# Designing a nanobody against a YokE-like PH domain

The target was a YokE-like PH domain-containing protein from Enterococcaceae.

Target sequence: MRWVIKQEDLDRVKEEHGNAQSIVGYADEHKLLTIPIPKMYAVLLDDNEIKLVQLNMNMEVKNIDTIPISSIDAIKISGAVIKKVVVTTKDTKVKLAVKTLAVGIQKAQKEMIEKLGSLVK

Starting nanobody, numbered sequentially along the chain: EVQLVESGGGLVQPGGSLRLSCAASGFILSKYENSWVRQAPGKGLEWIGEITVVGITGYNPSLKSLVTISRDNSKNTLYLQMNSLRAEDTATYYCTATNLDFDSEDDDDDYWGQGTTVTVSS

A model of the two together, with the target as the first chain:
């Protein structure tokens, strides 16, 4: 598991898959007791959608899932050092762990949590 | 009552070593992801490292050669061994425990200790 994603990796994902208004941060999708290696995401946020850009261990894009903000029933954010984010739609729940103190990207992580907080209903 | 209590801080000379302890009560520490974080005076929080539920450690690359995290499950205690201490290592050191089981009830169960202060002074 790669603990330290670089800001340049996040910037590349924003350039390739985002827009000028996009905020980019990092999250794991964690199923703690059954999956030893979580899915790794660069998370792109704007006022219209959340893009979950799944990365492999080489920081290459493996998959992209898009969640329109209009489809979201609830966003719950809890925790301190590791923020636990649950995005609920009619069809699914997306569970993301955001390590707010991740080395070299702390500003990006703070901005992502603040943006997600602005979407909490 | 759930509690994390750090200890082992104090004044130490540059080049010295120190072991910090974090004793947990009211819960089983090894069922949580545990981490060490520090805050130097007037600075933000800095992640030192972690130990997972299954005992895998990870470290801040800038500190990796200077620190070791361990957990003694029989004592419900987390440790931070610090070596070759420098003035810049002066900080308050905190331990944390985070429940990453999102399938449990909606419980905000991140726990922090009160901190233990390490001063490195020549």
């Amino acid at each position: 598991m790669r603990w330290v994603i670089k800001q340049e990796d996040l910037d590349r994902v924003k350039e390739e898959h985002g827009n000028a208004q996009s905020i980019v941060g990092y999250a794991d999708e964690h199923k703690l007791l059954t999956i030893p290696i979580p899915k790794m995401y660069a998370v792109l946020l704007d006022d219209n959608e959340i893009k979950l850009v799944q990365l492999n261990m080489n920081m290459e894009v493996k998959n992209i899932d898009t969640i329109p903000i209009s489809s979201i029933d609830a966003i719950k954010i809890s925790g301190a050092v590791i923020k636990k984010v649950v995005v609920t739609t009619k069809d699914t729940k997306v569970k993301l762990a955001v390590k707010t103190l991740a080395v070299g990207i702390q500003k990006a992580q703070k901005e992502m949590i603040e943006k997600l907080g602005s979407l909490v209903k | 009552e759930v509690q994390l209590v750090e200890s082992g801080g104090g004044l130490v000379q540059p080049g010295g070593s120190l072991r910090l302890s974090c004793a947990a009560s009211g819960f089983i520490l090894s069922k949580y992801e545990n981490s060490w974080v520090r805050q130097a005076p007037g600075k933000g929080l800095e992640w030192i490292g972690e130990i997972t539920v299954v005992g895998i450690t990870g470290y801040n690359p800038s500190l990796k050669s200077l620190v070791t995290i361990s957990r003694d499950n029989s004592k419900n205690t987390l440790y931070l061994q610090m070596n070759s201490l420098r003035a810049e290592d002066t900080a308050t050191y905190y331990c944390t425990a985070t429940n990453l089981d999102f399938d449990s009830e909606d419980d905000d169960d991140d726990y922090w200790g009160q901190g233990t202060t390490v001063t490195v002074s020549s």

All structures and outcomes here are computed predictions, untested by experiment.

## The CDR3 and CDR2 loops

The first variant changed D to N at position 103 and D to N at position 110, both in CDR3. With these mutations, binding was predicted to be comparable. The binder's D103 had formed a salt bridge with the target's K95, and N103 made a hydrogen bond there instead. N110 still lay against the target's G79 but lost the packing and backbone hydrogen bond to A80. Neither negative charge seemed essential, and the starting design remained the incumbent, the best design so far.

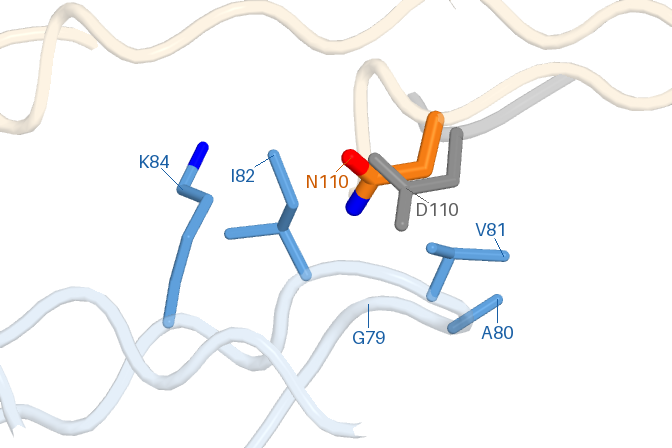
D to N at position 110 near target residues G79, A80 and K84, with the old side chain gray, the new one orange and the target's residues blue. Throughout, dashed lines are the polar contacts of just the one model drawn; only those that persist from model to model count as bonds in the text.

Next came V to P at position 53, in CDR2. Between incumbent and variant, neither was predicted to be the better binder. The valine had no lasting contact with the target, and the proline only grazed the target's L32. Proline restricts the backbone, which this loop apparently tolerated without benefit. V53 stayed.

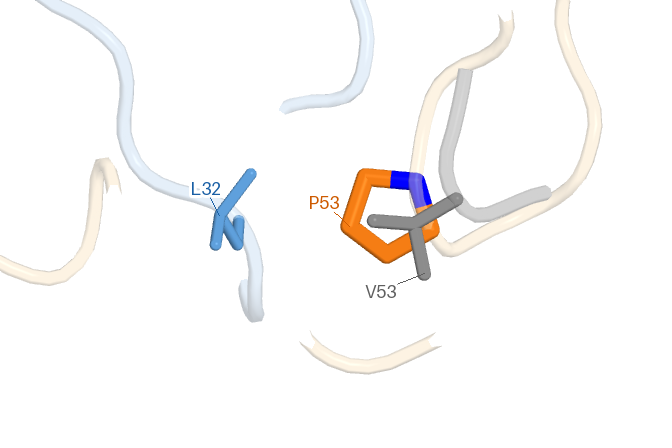
V to P at position 53, beside the target's L32.

Back in CDR3, a variant combined L to F at position 100 with D to F at position 109. Its modelled interface was about as good as the incumbent's. The binder's L100 had rested on the target's H30, whereas F100 also reached M1, I82 and A97 and made a backbone hydrogen bond to H30. F109 lost the aspartate's faint contact with the target's K84, which formed a salt bridge with the binder's D108. Elsewhere, the binder's E50 lost its salt bridge to the target's K99. Gains and losses may have cancelled, and neither mutation was kept.

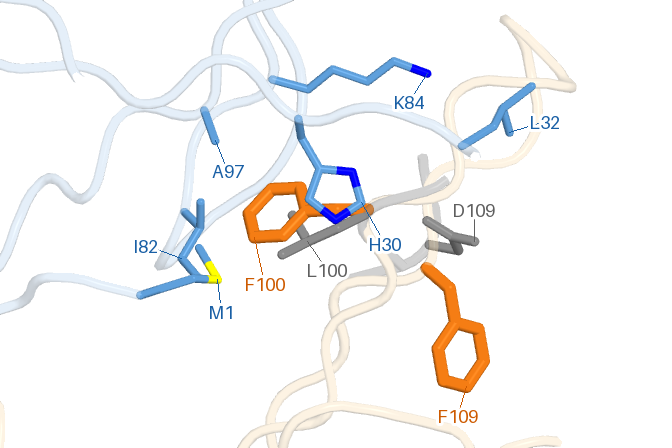
L to F at position 100 and D to F at position 109, with target residues including M1, H30, I82, K84 and A97.

Changing D to G at position 110 made predicted binding no different. The aspartate had sat against the target's G79 and A80 and hydrogen-bonded to the A80 backbone, while glycine held no stable contact. As with asparagine earlier, giving up the hold on this target loop seemed to cost little. The incumbent stood.

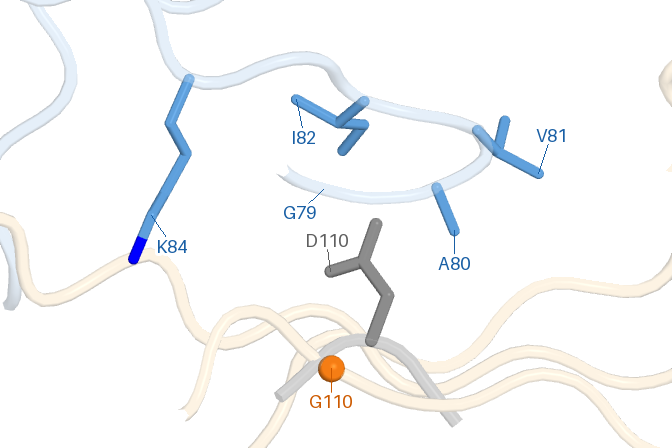
D to G at position 110, by the target's G79, A80 and V81.

Against this target, G to I at position 58 made for an essentially unchanged binder in the predictions. Glycine had offered no steady contact from this CDR2 position, and isoleucine only brushed the target's M1 and W3. The binder's F102 picked up the target's H30, but the binder's W47 and N60 left the target's V103, and the salt bridge from binder E50 to target K99 disappeared. The added bulk brought no net gain, so G58 remained.

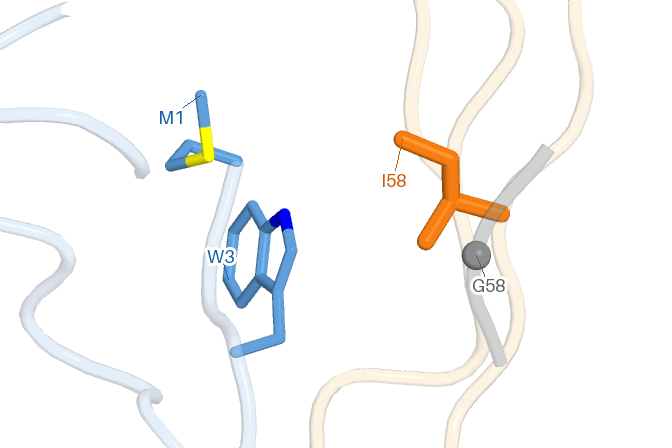
G to I at position 58, near the target's M1 and W3.

With D to P at position 106, in CDR3, binding was expected to be comparable to the incumbent's. The aspartate had no regular partner on the target, and the proline came just within reach of the target's S78. Little was lost or gained at the interface, and the mutation was not carried forward.

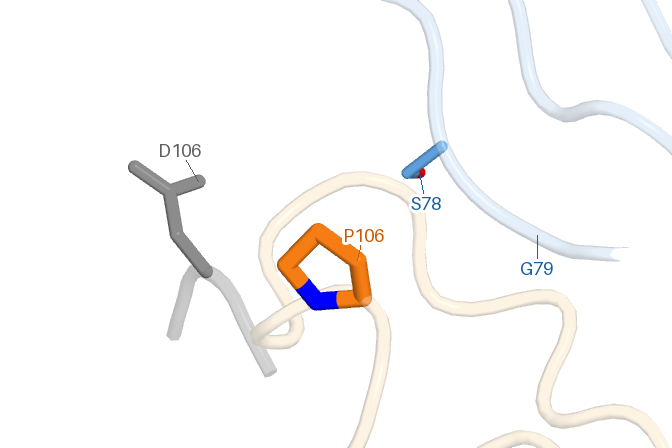
D to P at position 106 near the target's S78 and G79, with the old binder laid onto the new pose.

## Around the target's W3, I82 and K84

The next variant paired E to S at position 33, in CDR1, with E to D at position 50, in CDR2. Of the two designs, the incumbent was predicted to be the better binder, and it stayed. The binder's E50 had packed against the target's W3, hydrogen-bonded to it and formed a salt bridge with K99. Aspartate, one carbon shorter, kept only the salt bridge. The binder's E33 had skimmed the target's W3, I82 and K99, and S33 skimmed only I82.

A new salt bridge from the binder's D107 to the target's K76 did not make up the difference. Losing the grip on the target's tryptophan was a plausible cause, although neither mutation was tried alone.

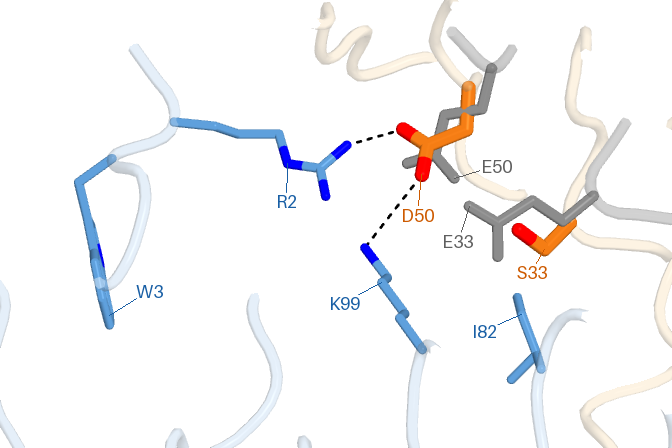
E to D at position 50 and E to S at position 33, with the target's R2, W3, I82 and K99.

Another variant changed G to L at position 58 and T to V at position 98. The predicted interface was on a par with the incumbent's. Valine is close to threonine in shape and packed against the target's I82 as threonine had, suggesting that the hydroxyl at this CDR3 position was dispensable. L58 made only glancing contact with the target's M1 and W3. The binder's L100 gained the target's M1, while its E50 and N60 lost their links to the target's K99 and V103. Both mutations were set aside.

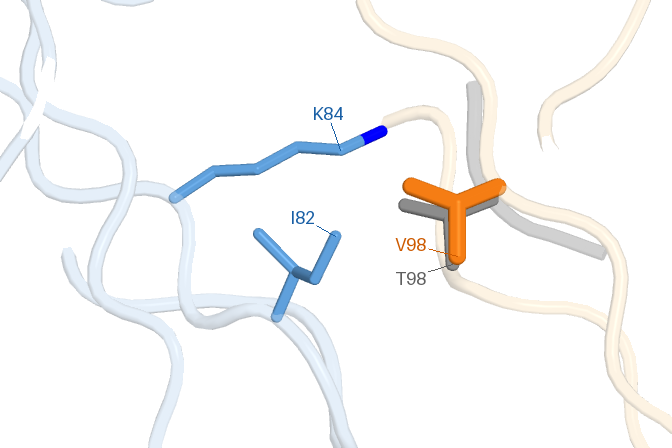
T to V at position 98, with the target's I82 and K84.

Changing D to P at position 109 made predicted binding far weaker. The aspartate had only grazed the target's K84, and the variant could not be placed on the target with confidence, so there were no new contacts to interpret. Phenylalanine had been tolerated here in a double mutant, which argued against lost charge as the cause. More likely, proline's rigid ring and missing backbone NH disturbed the shape of CDR3. D109 was retained.

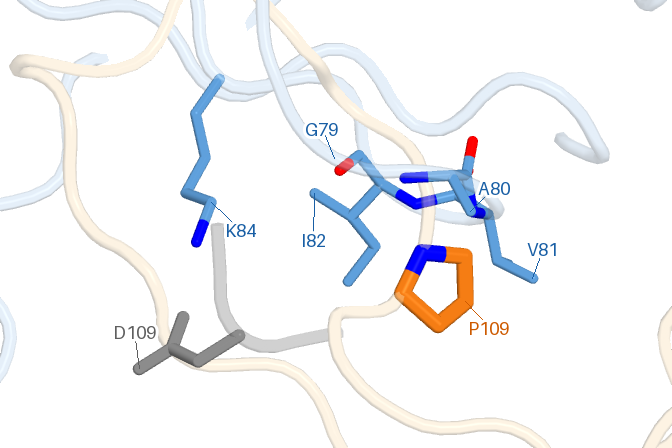
D to P at position 109 near the target's G79 to I82 and K84, with the variant laid onto the earlier design's pose.

## CDR2 and the target's P36

Two CDR2 mutations came together, V to A at position 54 and T to I at position 57. They made for a better predicted binder against the target, and this variant became the incumbent. Neither old residue had a steady target contact. A54 had none either, and I57 only brushed the target's W3.

The clearer changes were elsewhere. The binder's I56 settled on the target's P36 and its E105 made a backbone hydrogen bond to the target's K76, while its F102 left the target's A97. The pair may have helped indirectly by altering how CDR2 sat, but the credit could not be divided between them.

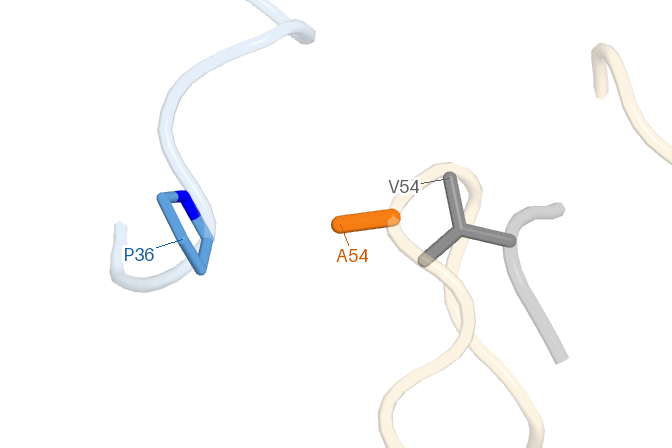
V to A at position 54, near the target's P36.

## CDR3 along the target's strands

The following variant changed S to D at position 104 and E to D at position 105. With both in place, binding was predicted to be better, and they were carried forward. The binder's S104 had lacked a stable partner. D104 made a backbone hydrogen bond to the target's K76, packed against V86 and K93, and formed a salt bridge with K93. Position 105 gave up its own backbone bond to that K76 and now touched it only lightly.

A short acidic side chain suits these lysine-rich strands, since it can pair with a positive charge while the backbone lies close. The contacts pointed toward position 104, though this variant did not separate the two mutations.

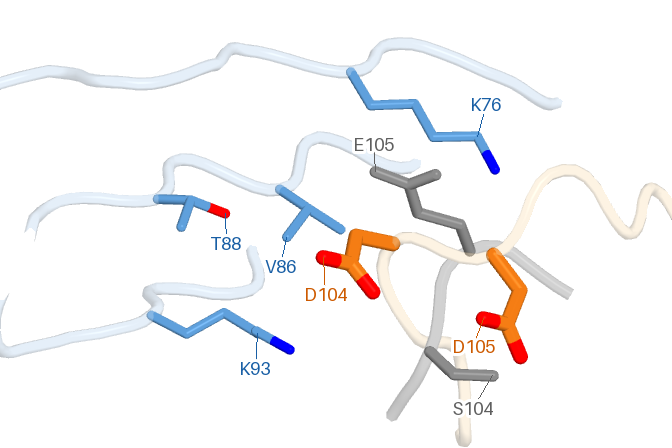
S to D at position 104 and E to D at position 105, with the target's K76, V86, T88 and K93.

## CDR1 beside the target's K99

Then came E to L at position 33. Of variant and incumbent, the better predicted binder was the variant, which took over. In the outgoing incumbent, E33 had formed a salt bridge with the target's K99, whereas leucine merely skimmed K99 and I82. However, the binder's T52 and I56 both gained packing against the target's W3.

With the binder's E50 available to pair with that lysine, a second acid may have been unnecessary. A nonpolar neighbor may also have let CDR2 close around the tryptophan. A salt bridge in a model is not always worth preserving.

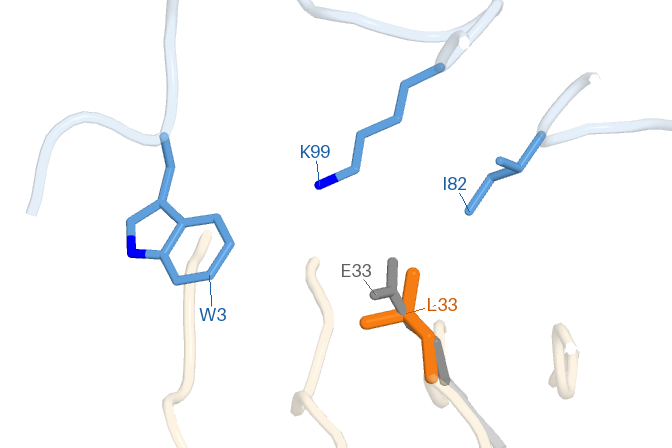
E to L at position 33, among the target's W3, I82 and K99.

## The CDR2 and CDR3 sides of the interface

A further variant combined G to L at position 58 with D to E at position 110. Its modelled interface was far worse than the incumbent's, and it was dropped. By now the binder's D110 formed a salt bridge with the target's K84. The longer glutamate instead lay on the target's A80 and hydrogen-bonded to the backbone of A80 and V81. L58 lost glycine's light contact with the target's W3. The binder's E50 and T52 also came off that tryptophan, and its P61 came off the target's V4.

Both positions had accepted substitutions in the starting design, including this same leucine. The newer interface may have left less room for change, or glutamate may have been a particularly poor fit.

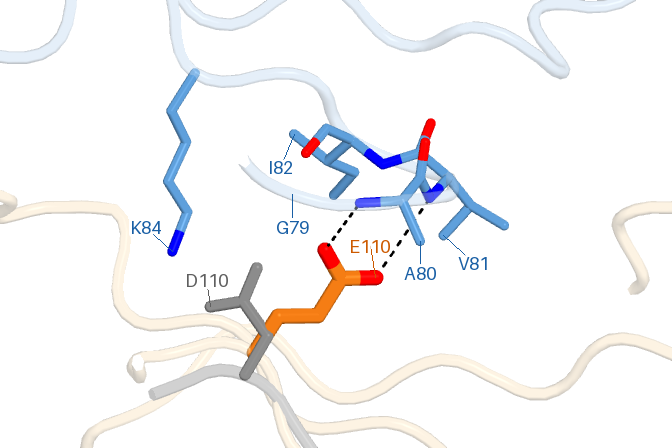
D to E at position 110, with target residues including A80, V81 and K84.

Changing V to P at position 53 together with I to T at position 57 made predicted binding much weaker, so the incumbent held. The binder's V53 had come to rest on the target's L33, and its I57 lightly touched the target's W3. Neither replacement kept a steady contact, and the binder's E50, T52 and I56 all lost their packing on that tryptophan. Proline had been harmless when position 53 had no contact to lose. Here the proline, the return to threonine or both may have unseated CDR2.

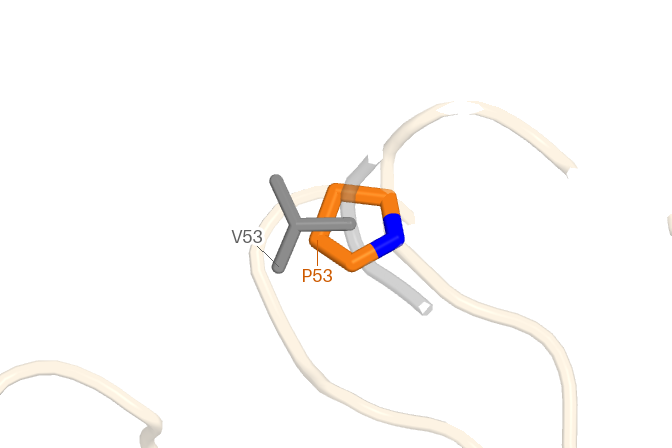
V to P at position 53, with the old binder laid onto the new pose and no target residue near enough to draw.

On its own, D to T at position 104 made for a worse predicted binder against the target. Threonine kept none of the aspartate's contacts with the target's K76, V86 and K93. Backbone hydrogen bonds from the binder's F102 and D106 to the target's K95 and K76 also went, as did the packing of binder T52 on target W3. Like serine before it, threonine had no charge to offer a lysine, which supported the idea that aspartate anchored this stretch of CDR3. D104 stayed.

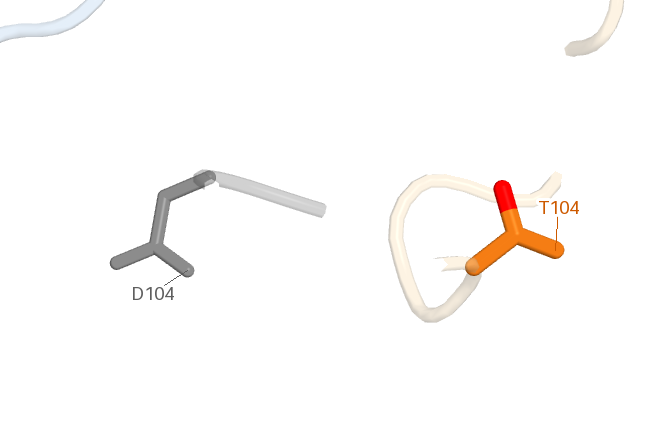
D to T at position 104, with the old binder laid onto the new pose and no target residue within drawing range.

Another pairing was L to E at position 33 and G to E at position 58. With these mutations, binding was expected to be poorer, and neither was kept. The restored E33 lost leucine's light contacts with the target's I82 and K99. E58 brushed the target's M1, R2 and W3, where glycine had brushed only W3.

The binder's W47 and E50 gained contacts with the target's W3, and its W112 with the target's A80. Against that, the binder's E50 lost its salt bridge to the target's K99, and its T52 and A54 came off the target's W3 and P36. The result fitted the earlier preference for leucine at position 33, though position 58 may have shared the blame.

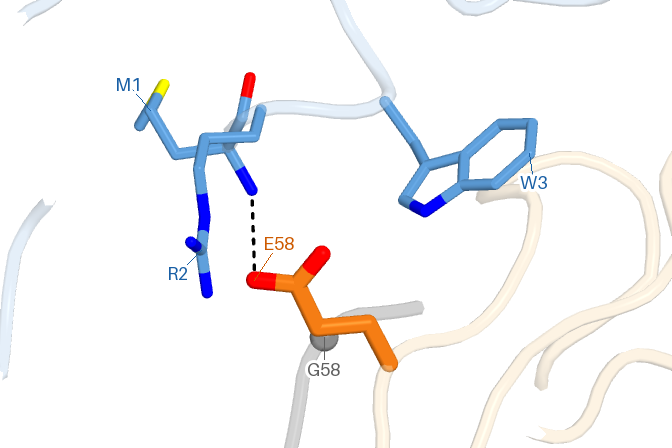
G to E at position 58, beside the target's M1, R2 and W3.

## The whole interface

The best design overall carried E to L at position 33, V to A at position 54, T to I at position 57, S to D at position 104 and E to D at position 105. It was predicted to bind far better than the starting nanobody, with a confidently modelled interface.

Final sequence: EVQLVESGGGLVQPGGSLRLSCAASGFILSKYLNSWVRQAPGKGLEWIGEITVAGIIGYNPSLKSLVTISRDNSKNTLYLQMNSLRAEDTATYYCTATNLDFDDDDDDDDYWGQGTTVTVSS

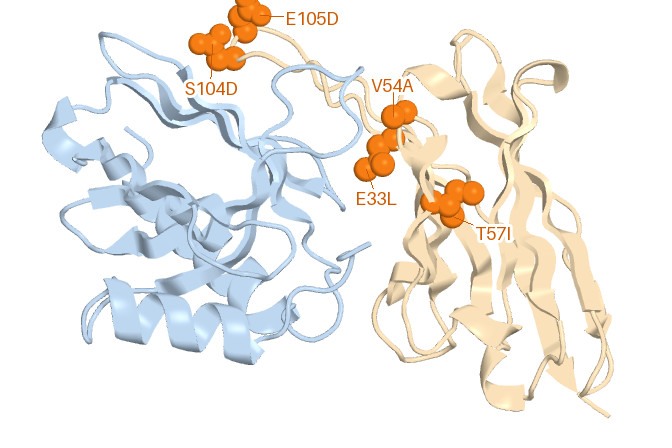
The final complex, with the target pale blue, the binder pale orange and side chains that differ from the start as orange spheres.

The predictions favored a binder that covered the target's exposed nonpolar loop residues. The binder's E50, T52 and I56 gathered around the target's W3, with glutamate long enough to reach both that ring and the target's K99. Nearby, leucine was preferred to glutamate at binder position 33. Nonpolar V53, A54 and I56 in CDR2 covered the target's L33 and P36, with A54 and I57 favored as a pair. The framework's L45, W47, N60, P61 and W112 met the target's L101, V103, V4 and V81, though these positions were never varied.

Along the target's strands, the predictions favored acidic side chains and backbone hydrogen bonds from CDR3. The best-supported choice was aspartate at binder position 104, facing the target's K93. The binder's D108 and D110 paired with the target's K84, and its N99, F102, D104 and D106 supplied backbone bonds. For packing, the binder's aromatic F102 lay across the target's K84, V86, K95 and L96, while its T98 and L100 met the target's I82 and H30.

The predictions disfavored proline at binder position 109 and threonine at 104. They also went against the double mutants that loosened CDR2's hold on the target's W3, including those with aspartate at 50 or glutamate at 110. Larger residues at 58 and proline at 53 never helped, and although tolerated at the start, they featured in weaker predicted binders once CDR2 lay closely against the target.